# Fitting an antibody to a thioredoxin domain-containing protein

The binder covers a surface made mostly of loops on its target, a thioredoxin domain-containing protein. The patch includes a tryptophan, several aliphatic side chains, a neighbouring tyrosine and lysine, and a short strand leading into another loop.

Target sequence: MRKIVICGAKWCTPCKHVLNTLRVQVEQERPGTTEYIDLQEEPQAIDKYKVYKIPMVILEEDGKPLRSYVGTYPNHLEIVKWLKGELNDRDL

Starting antibody Fv: VH: EVKLQESGGGLVQPGGSMKLSCVASGFTLTGKELSWVRQSPEKGLEWVAEIYPKSQGFATHYAESVKGKFIISRDDSKSRLYLQMNSLRAEDTGIYYCVLLDPKPTIRSYWGQGTSVTVSS VL: DIQLTQSPAFMAASPGEKVTITCSVSSSILSFLLHWYQQKSETSPKPWIYGASKLVSGVPVRFSGSGSGTSYSLTISSMEAEDAATYYCQQTTADTTTFGGGTKLEIK

Modelled complex:
Amino acid sequence: MRKIVICGAKWCTPCKHVLNTLRVQVEQERPGTTEYIDLQEEPQAIDKYKVYKIPMVILEEDGKPLRSYVGTYPNHLEIVKWLKGELNDRDL
Amino acid sequence: EVKLQESGGGLVQPGGSMKLSCVASGFTLTGKELSWVRQSPEKGLEWVAEIYPKSQGFATHYAESVKGKFIISRDDSKSRLYLQMNSLRAEDTGIYYCVLLDPKPTIRSYWGQGTSVTVSS
Amino acid sequence: DIQLTQSPAFMAASPGEKVTITCSVSSSILSFLLHWYQQKSETSPKPWIYGASKLVSGVPVRFSGSGSGTSYSLTISSMEAEDAATYYCQQTTADTTTFGGGTKLEIK
């Protein structure tokens, strides 16, 4: 089961941008395939996803992190293709 | 061992341009985040710009004070980081450091020795 | 944007004194994003403490870091002459990095 995980915090302006753009776009095409983790509320995710900057977007399959992004992210159409199994994580 | 060496600084008149270079050795730049940080007596340490690796689309970000005048770039095949500085003003005077961020196994930054830039008439 | 305010801007301490340097953050941040640097005259800054409390390899154990939310500190349990330096706090996001204004620490 493929999903994306977005790690962030309330004070983080670029995190809000990802939530209001990328997340909205992916959820519109593939509802229920994104998860947002507020690291102030769930700090255990820091070690699980090896977070060193926020926002971090993680491609996850069957509970296992495959690839992570900081600074820029694949566009929502590429993510949707990956979620459908039409792309490999290496193609992103 | 990672080593970073900046070059290209010097004296430049206001309104002028200058290109800084940083060469890395003992490490490949592939997968590493790179940035420029400057230092002046008036402002202390000030982050200037960053560039992400190819896997992050070479994304760039700039401090507001330098947006539209500075351009960060990298050439991983030559192990080099660059900073093109245009429309220089006195407040751009300082020591410019090349910085490499390695997030694994534990987050660590590596700093060069710095190159001095003086914007003065 | 996140602003970091260091206090004091300058201090002097005698050998053996406990020193505490404070970094105040304009919004509550995550401690793993907060770092400290030591810089001596004529040298580049050196990573000193990462993730608010973890010492960089080779940093003397008399140094410690602590804090959470909006308030972080660097402490020297017993001042030594070699600790005279300027100390900077830093925090990052994926598109910005911010340093504090620095604390210049001198030996008496």

Numbering is sequential along each chain and follows no antibody scheme. At the start, the light chain covers target W11, L39, I46 and I54. The heavy chain meets target Y52 and the stretch from R67 to T72, while heavy-chain E33 and E50 form salt bridges with target K53.

All structures and binding effects here are computed, and none has been measured. Each design is made from, and compared with, the best one so far, called the template.

## The surface around target W11 and I54

Problem 1. Does a design with heavy-chain P103→T and light-chain F32→I/T97→S gain or lose affinity?

Solution. It gains predicted affinity and becomes the template. Light-chain I32 still touches target I46 and V51 but gives up the ring's contacts with L39 and Y52. Nearby, light-chain S28 gains a hydrogen bond to target Q40, and light-chain L30 reaches target I54. Heavy-chain T103 lies against target Y52 as proline does, and light-chain position 97 has no steady contact either way. The smaller isoleucine may let its loop settle, but no single mutation can take the credit.

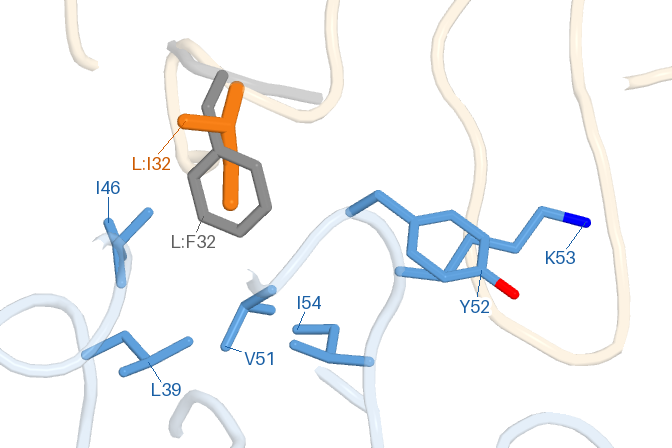
Light-chain F32→I near target L39, I46, V51 and Y52, with the old side chain gray, the new one orange and target residues blue. Here and below, any dashes link polar atoms that lie close in one sampled model; only those that persist from model to model count as bonds in the text.

Problem 2. True or false: with light-chain S27→G/L30→M/L33→W, the design no longer binds as well as the template.

Solution. True, it is predicted to bind far less well. In the template, light-chain S27 touches target W11, light-chain L30 meets target L39, Q40 and I54, and light-chain L33 meets target W11 and I54. The mutant cannot be placed reliably, so its contacts are unknown. Crowding by tryptophan or loosening by glycine is plausible but unproven.

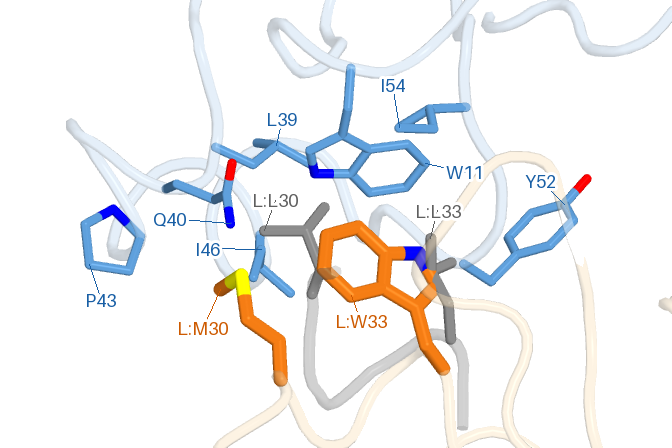
Light-chain L30→M/L33→W near target W11, L39, Q40 and I54.

Problem 3. Is light-chain D95→F an improvement over the template?

Solution. No, it is a predicted step backward. Aspartate touches target P14, and phenylalanine extends that contact to target P55 and G71. The added contacts do not explain the loss, though this position may prefer a small or polar side chain.

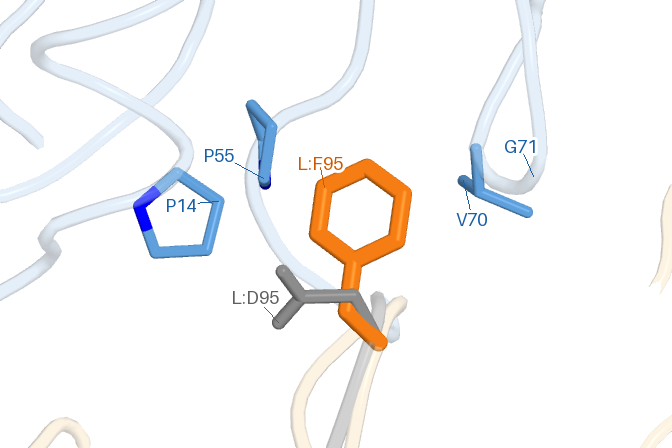
Light-chain D95→F beside target P14, P55, V70 and G71.

Problem 4. Is binding lower or higher after light-chain L33→F?

Solution. Much lower, by prediction. The ring keeps target I54 but leaves W11 for Y52 and K53. Light-chain I2 also loses target W11, and light-chain S28 loses its backbone hydrogen bond to target Q40. New contacts, including a backbone bond between light-chain T93 and target I54, do not compensate. The larger side chain seems to shift the light chain's seating.

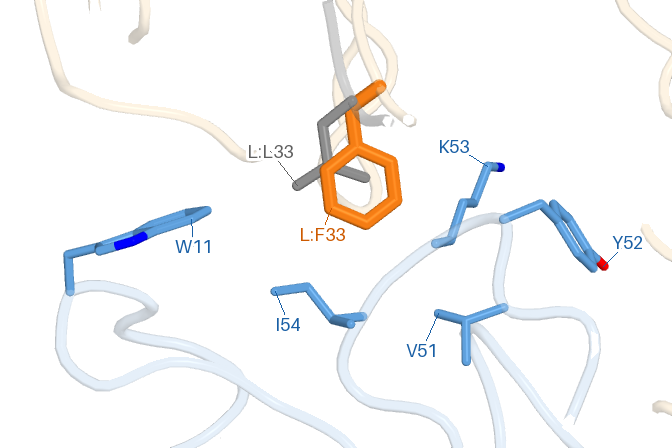
Light-chain L33→F among target W11, Y52, K53 and I54.

## The loops carrying target Y52 and V70

Problem 5. Does the heavy-chain Y52→H design gain or lose affinity?

Solution. It loses a great deal of predicted affinity. The tyrosine hydrogen-bonds to target K53 and rests against V70 and G71. Histidine keeps only target V70, bonding to its backbone. Hydrogen bonds from heavy-chain E33 to target Y52 and from heavy-chain H61 to target G71 also disappear. The shorter ring probably cannot bridge the two target loops.

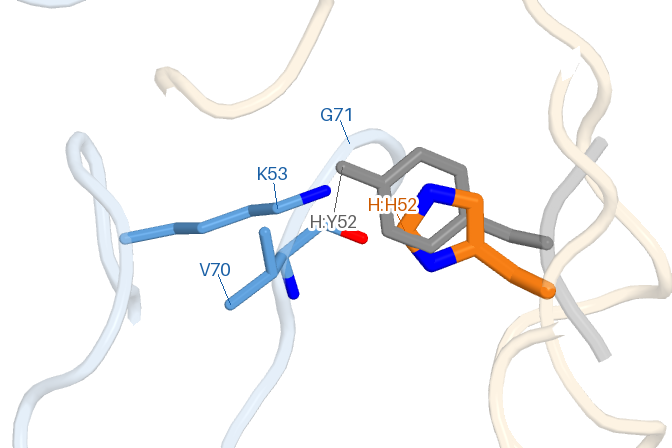
Heavy-chain Y52→H beside target K53, V70 and G71.

Problem 6. True or false: with heavy-chain Y52→L, the design binds less well than the template.

Solution. True, modelled binding is weaker. Leucine offers a nonpolar surface to target V70, but it misses G71 and cannot hydrogen-bond to K53. Heavy-chain Q56 and H61 lose their bonds to the backbone of target S68 and G71, respectively. Hydrophobic contact alone appears insufficient here.

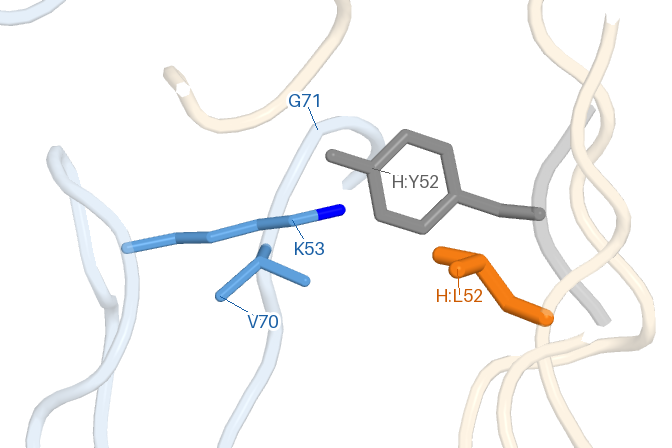
Heavy-chain Y52→L with target K53, V70 and G71.

Problem 7. Does heavy-chain I107→L improve on the template?

Solution. Yes, it is a predicted improvement and becomes the template. Both isomers lie against target Y52, so the contacts do not explain the gain. Moving the branch one carbon outward may give a better fit against the ring.

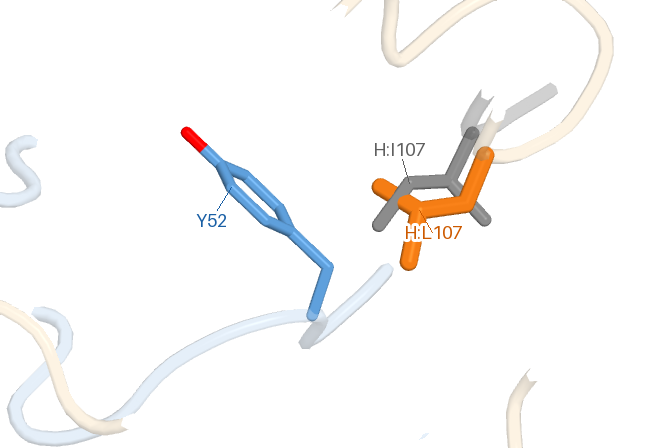
Heavy-chain I107→L beside target Y52.

Problem 8. On this template, is binding lower or higher after light-chain L33→F?

Solution. Predicted binding is again much lower. Phenylalanine trades target W11 for Y52, while light-chain S28, L30 and I32 lose their respective links to target Q40, I54 and V51. The repeat suggests that a ring here disturbs the whole loop.

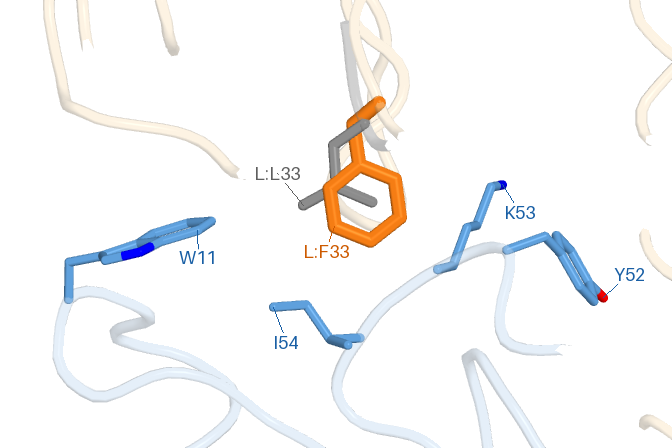
Light-chain L33→F with target W11, Y52, K53 and I54.

Problem 9. Say whether the heavy-chain Y52→N design gains or loses affinity.

Solution. Its computed affinity falls sharply. Asparagine bonds to the backbone of target V70 but supplies neither the tyrosine's packing nor its bond to target K53. Heavy-chain S55, Q56 and H61 lose hydrogen bonds to target R67, S68 and G71, respectively. Polarity apparently cannot replace the ring's reach.

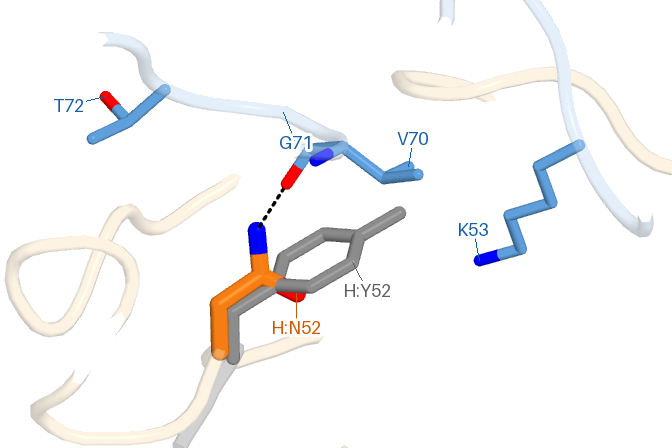
Heavy-chain Y52→N near target K53, V70, G71 and T72.

Problem 10. True or false: with heavy-chain L101→F, binding falls short of the template's.

Solution. True, and by a wide predicted margin. Leucine only grazes target Y52 and K53, and the mutant yields no dependable arrangement on the target. Contacts therefore cannot explain the result, although there may be no room for a ring.

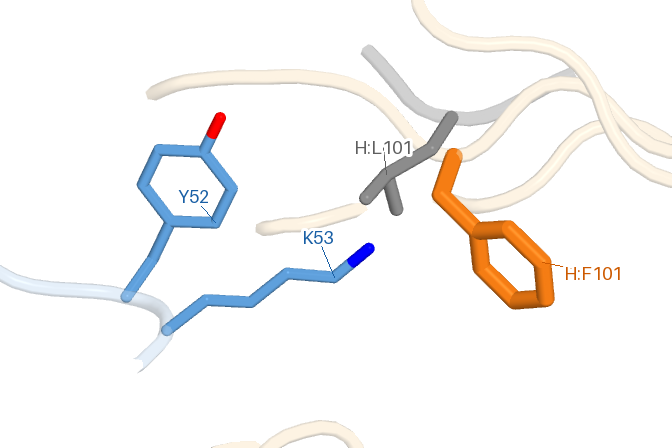
Heavy-chain L101→F laid onto the template's pose, beside target Y52 and K53.

Problem 11. Is heavy-chain Y52→I with light-chain S28→D/T92→L an improvement?

Solution. No, it is predicted to be a large step backward. Heavy-chain I52 keeps target V70 but loses K53 and G71. Light-chain D28 touches target W11 without serine's backbone bonds to target W11 and Q40, while light-chain L92 makes fuller contact with target K53. Earlier designs make the missing tyrosine a likely cause, but the effects are not separated.

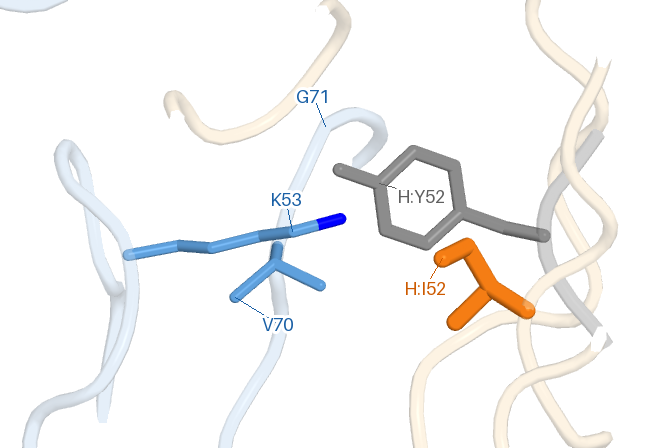
Heavy-chain Y52→I beside target K53, V70 and G71.

Problem 12. Is binding lower or higher after heavy-chain S55→I?

Solution. Much lower in the model. A backbone hydrogen bond to target R67 gives way to simple packing. Bonds from heavy-chain Q56 to target S68 and from light-chain S28 to target Q40 also vanish. The bulky, branched side chain may keep its loop from lying along the target strand.

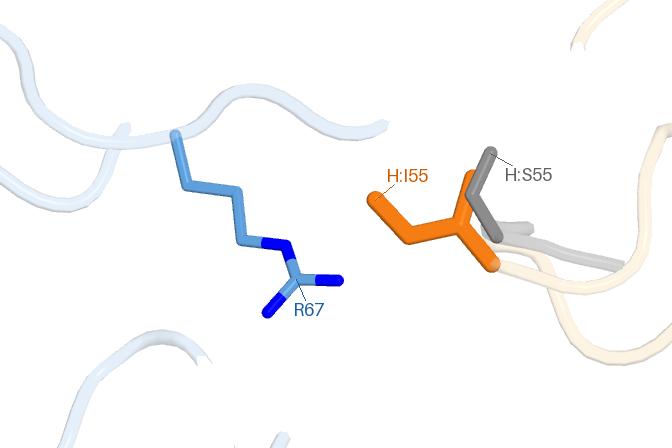
Heavy-chain S55→I beside target R67.

## The binder loops around target W11 and K53

Problem 13. Does the light-chain L33→A design gain or lose affinity?

Solution. Neither; predicted affinity is about the same, and the template stays. Alanine keeps target W11 but loses K53 and I54. Light-chain I32 picks up target Y52, while light-chain S28 loses its bond to target W11. Leucine's extra reach seems dispensable.

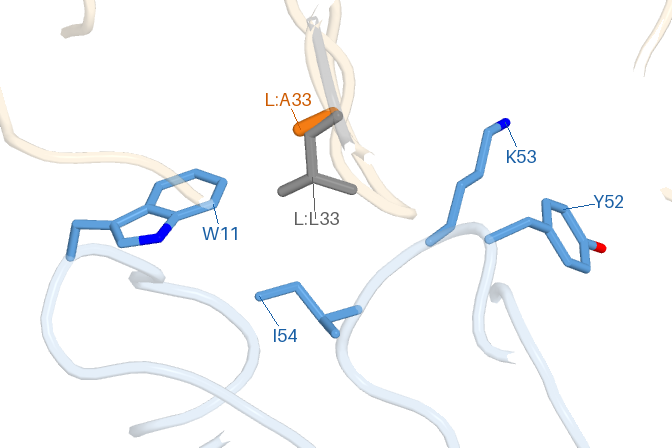
Light-chain L33→A among target W11, Y52, K53 and I54.

Problem 14. True or false: with heavy-chain Y52→R/S55→N and light-chain T93→N, the design binds less well than the template.

Solution. True, it is expected to bind far less well. Heavy-chain R52 puts a positive charge near target K53 in place of a hydrogen bond. Heavy-chain N55 loses the backbone bond to target R67, and light-chain N93 leaves target W11, only brushing I54. Repulsion plausibly contributes, but any of these mutations could share the blame.

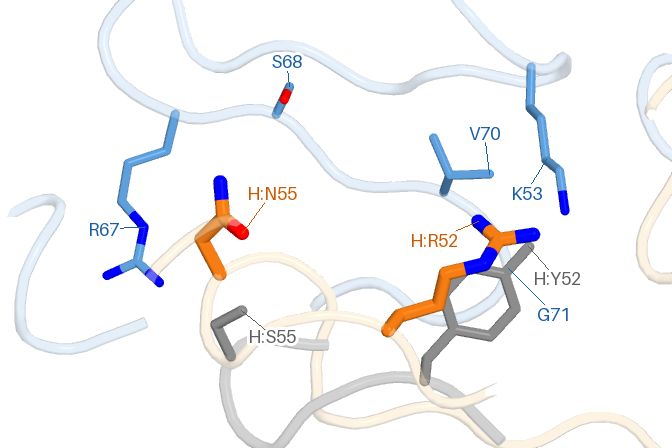
Heavy-chain Y52→R/S55→N near target K53, R67, S68 and V70.

Problem 15. Is light-chain T92→V an improvement over the template?

Solution. Yes, predicted binding improves, and this design becomes the template. Threonine only skims target Y52 and K53, whereas valine sits against K53. Swapping a hydroxyl for a methyl preserves the shape and probably suits the hydrocarbon stem of the lysine.

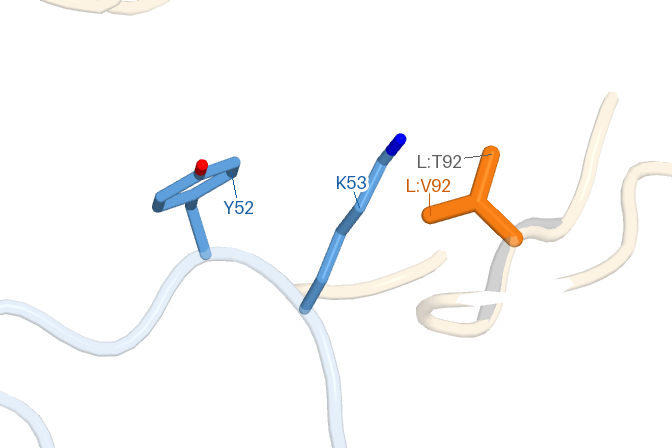
Light-chain T92→V beside target Y52 and K53.

Problem 16. Is binding lower or higher after light-chain L33→S?

Solution. Neither; computed binding is essentially the same, so leucine stays. Like alanine, serine keeps only target W11, and light-chain S28 loses its bond to that residue. Light-chain L30 gains contact with target A9 and W11, which may offset the losses.

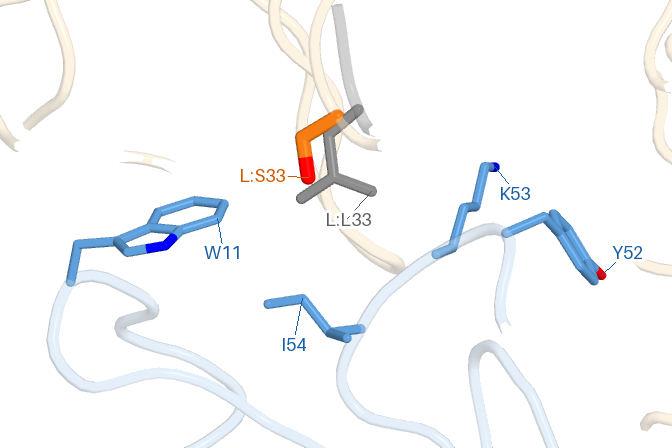
Light-chain L33→S with target W11, Y52, K53 and I54.

Problem 17. Say whether the light-chain S28→N design gains or loses affinity.

Solution. Neither; modelled affinity is about level, and the template stays. The hydrogen bonds to target W11 and Q40 persist. They use the binder's backbone, which probably explains why this side-chain swap matters little.

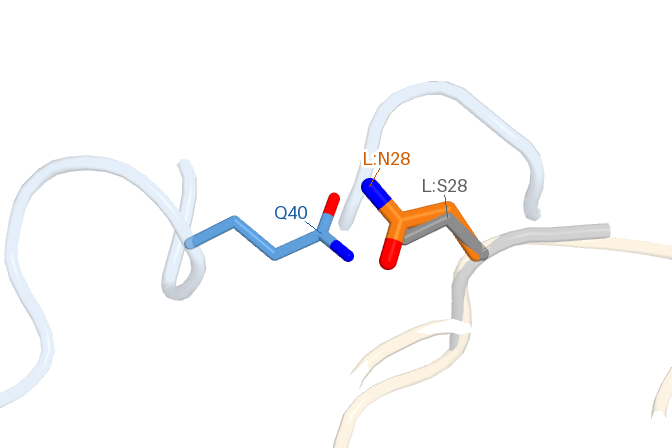
Light-chain S28→N beside target Q40.

Problem 18. True or false: with heavy-chain G57→S and light-chain I32→W/V92→G, the design no longer binds as well as the template.

Solution. True, predicted binding is far weaker. Light-chain W32 spreads beyond target I46 and V51 to L39, Y52, K53 and I54, but light-chain S28, L30 and L33 lose their respective links to target Q40, I54 and K53. Light-chain G92 gives up target K53, and heavy-chain S57 lacks glycine's faint touch on target T72. Tryptophan may displace its neighbours while glycine leaves a gap, though neither effect is isolated.

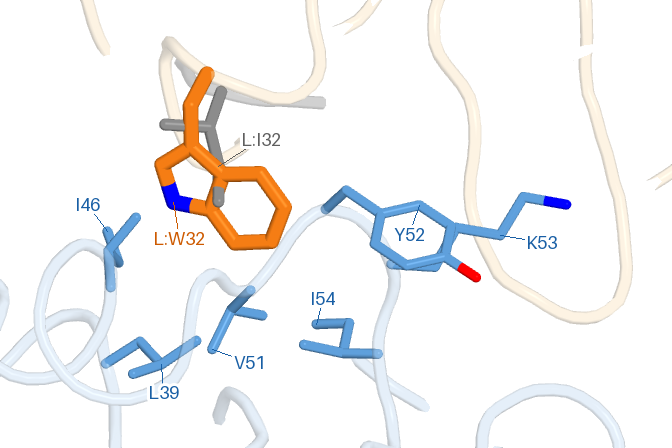
Light-chain I32→W among target L39, I46, V51, Y52, K53 and I54.

## The whole interface

The best design is that of Problem 15, predicted to bind far better than the start. It carries heavy-chain P103→T/I107→L and light-chain F32→I/T92→V/T97→S.

Final sequence: VH: EVKLQESGGGLVQPGGSMKLSCVASGFTLTGKELSWVRQSPEKGLEWVAEIYPKSQGFATHYAESVKGKFIISRDDSKSRLYLQMNSLRAEDTGIYYCVLLDTKPTLRSYWGQGTSVTVSS VL: DIQLTQSPAFMAASPGEKVTITCSVSSSILSILLHWYQQKSETSPKPWIYGASKLVSGVPVRFSGSGSGTSYSLTISSMEAEDAATYYCQQVTADTSTFGGGTKLEIK

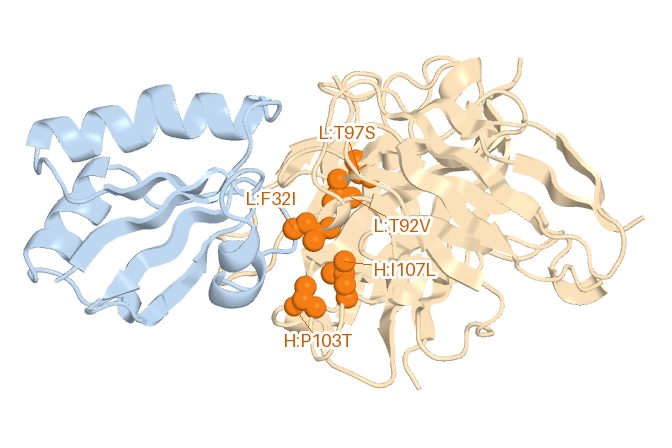
The final complex, with the target pale blue, the binder pale orange and side chains that differ from the start as orange spheres.

The predictions favor a binder that surrounds target K53, with a hydrogen bond from heavy-chain Y52 and compact nonpolar contact from light-chain V92, alongside salt bridges from heavy-chain E33 and E50, which no design varies. No tested replacement matches the tyrosine, which also reaches target V70 and G71. Leucine is preferred to isoleucine at heavy-chain 107 against target Y52, and serine to isoleucine at heavy-chain 55 beside target R67.

Around target W11, I46 and I54, the predictions favor modest side chains: leucine, alanine or serine at light-chain 33 and, on evidence from combined mutations only, isoleucine at light-chain 32. Serine or asparagine at light-chain 28 preserves the backbone bonds to target W11 and Q40. The predictions disfavor phenylalanine at light-chain 33 or 95 and at heavy-chain 101. On this surface, a close fit that preserves neighbouring hydrogen bonds appears to count for more than added bulk.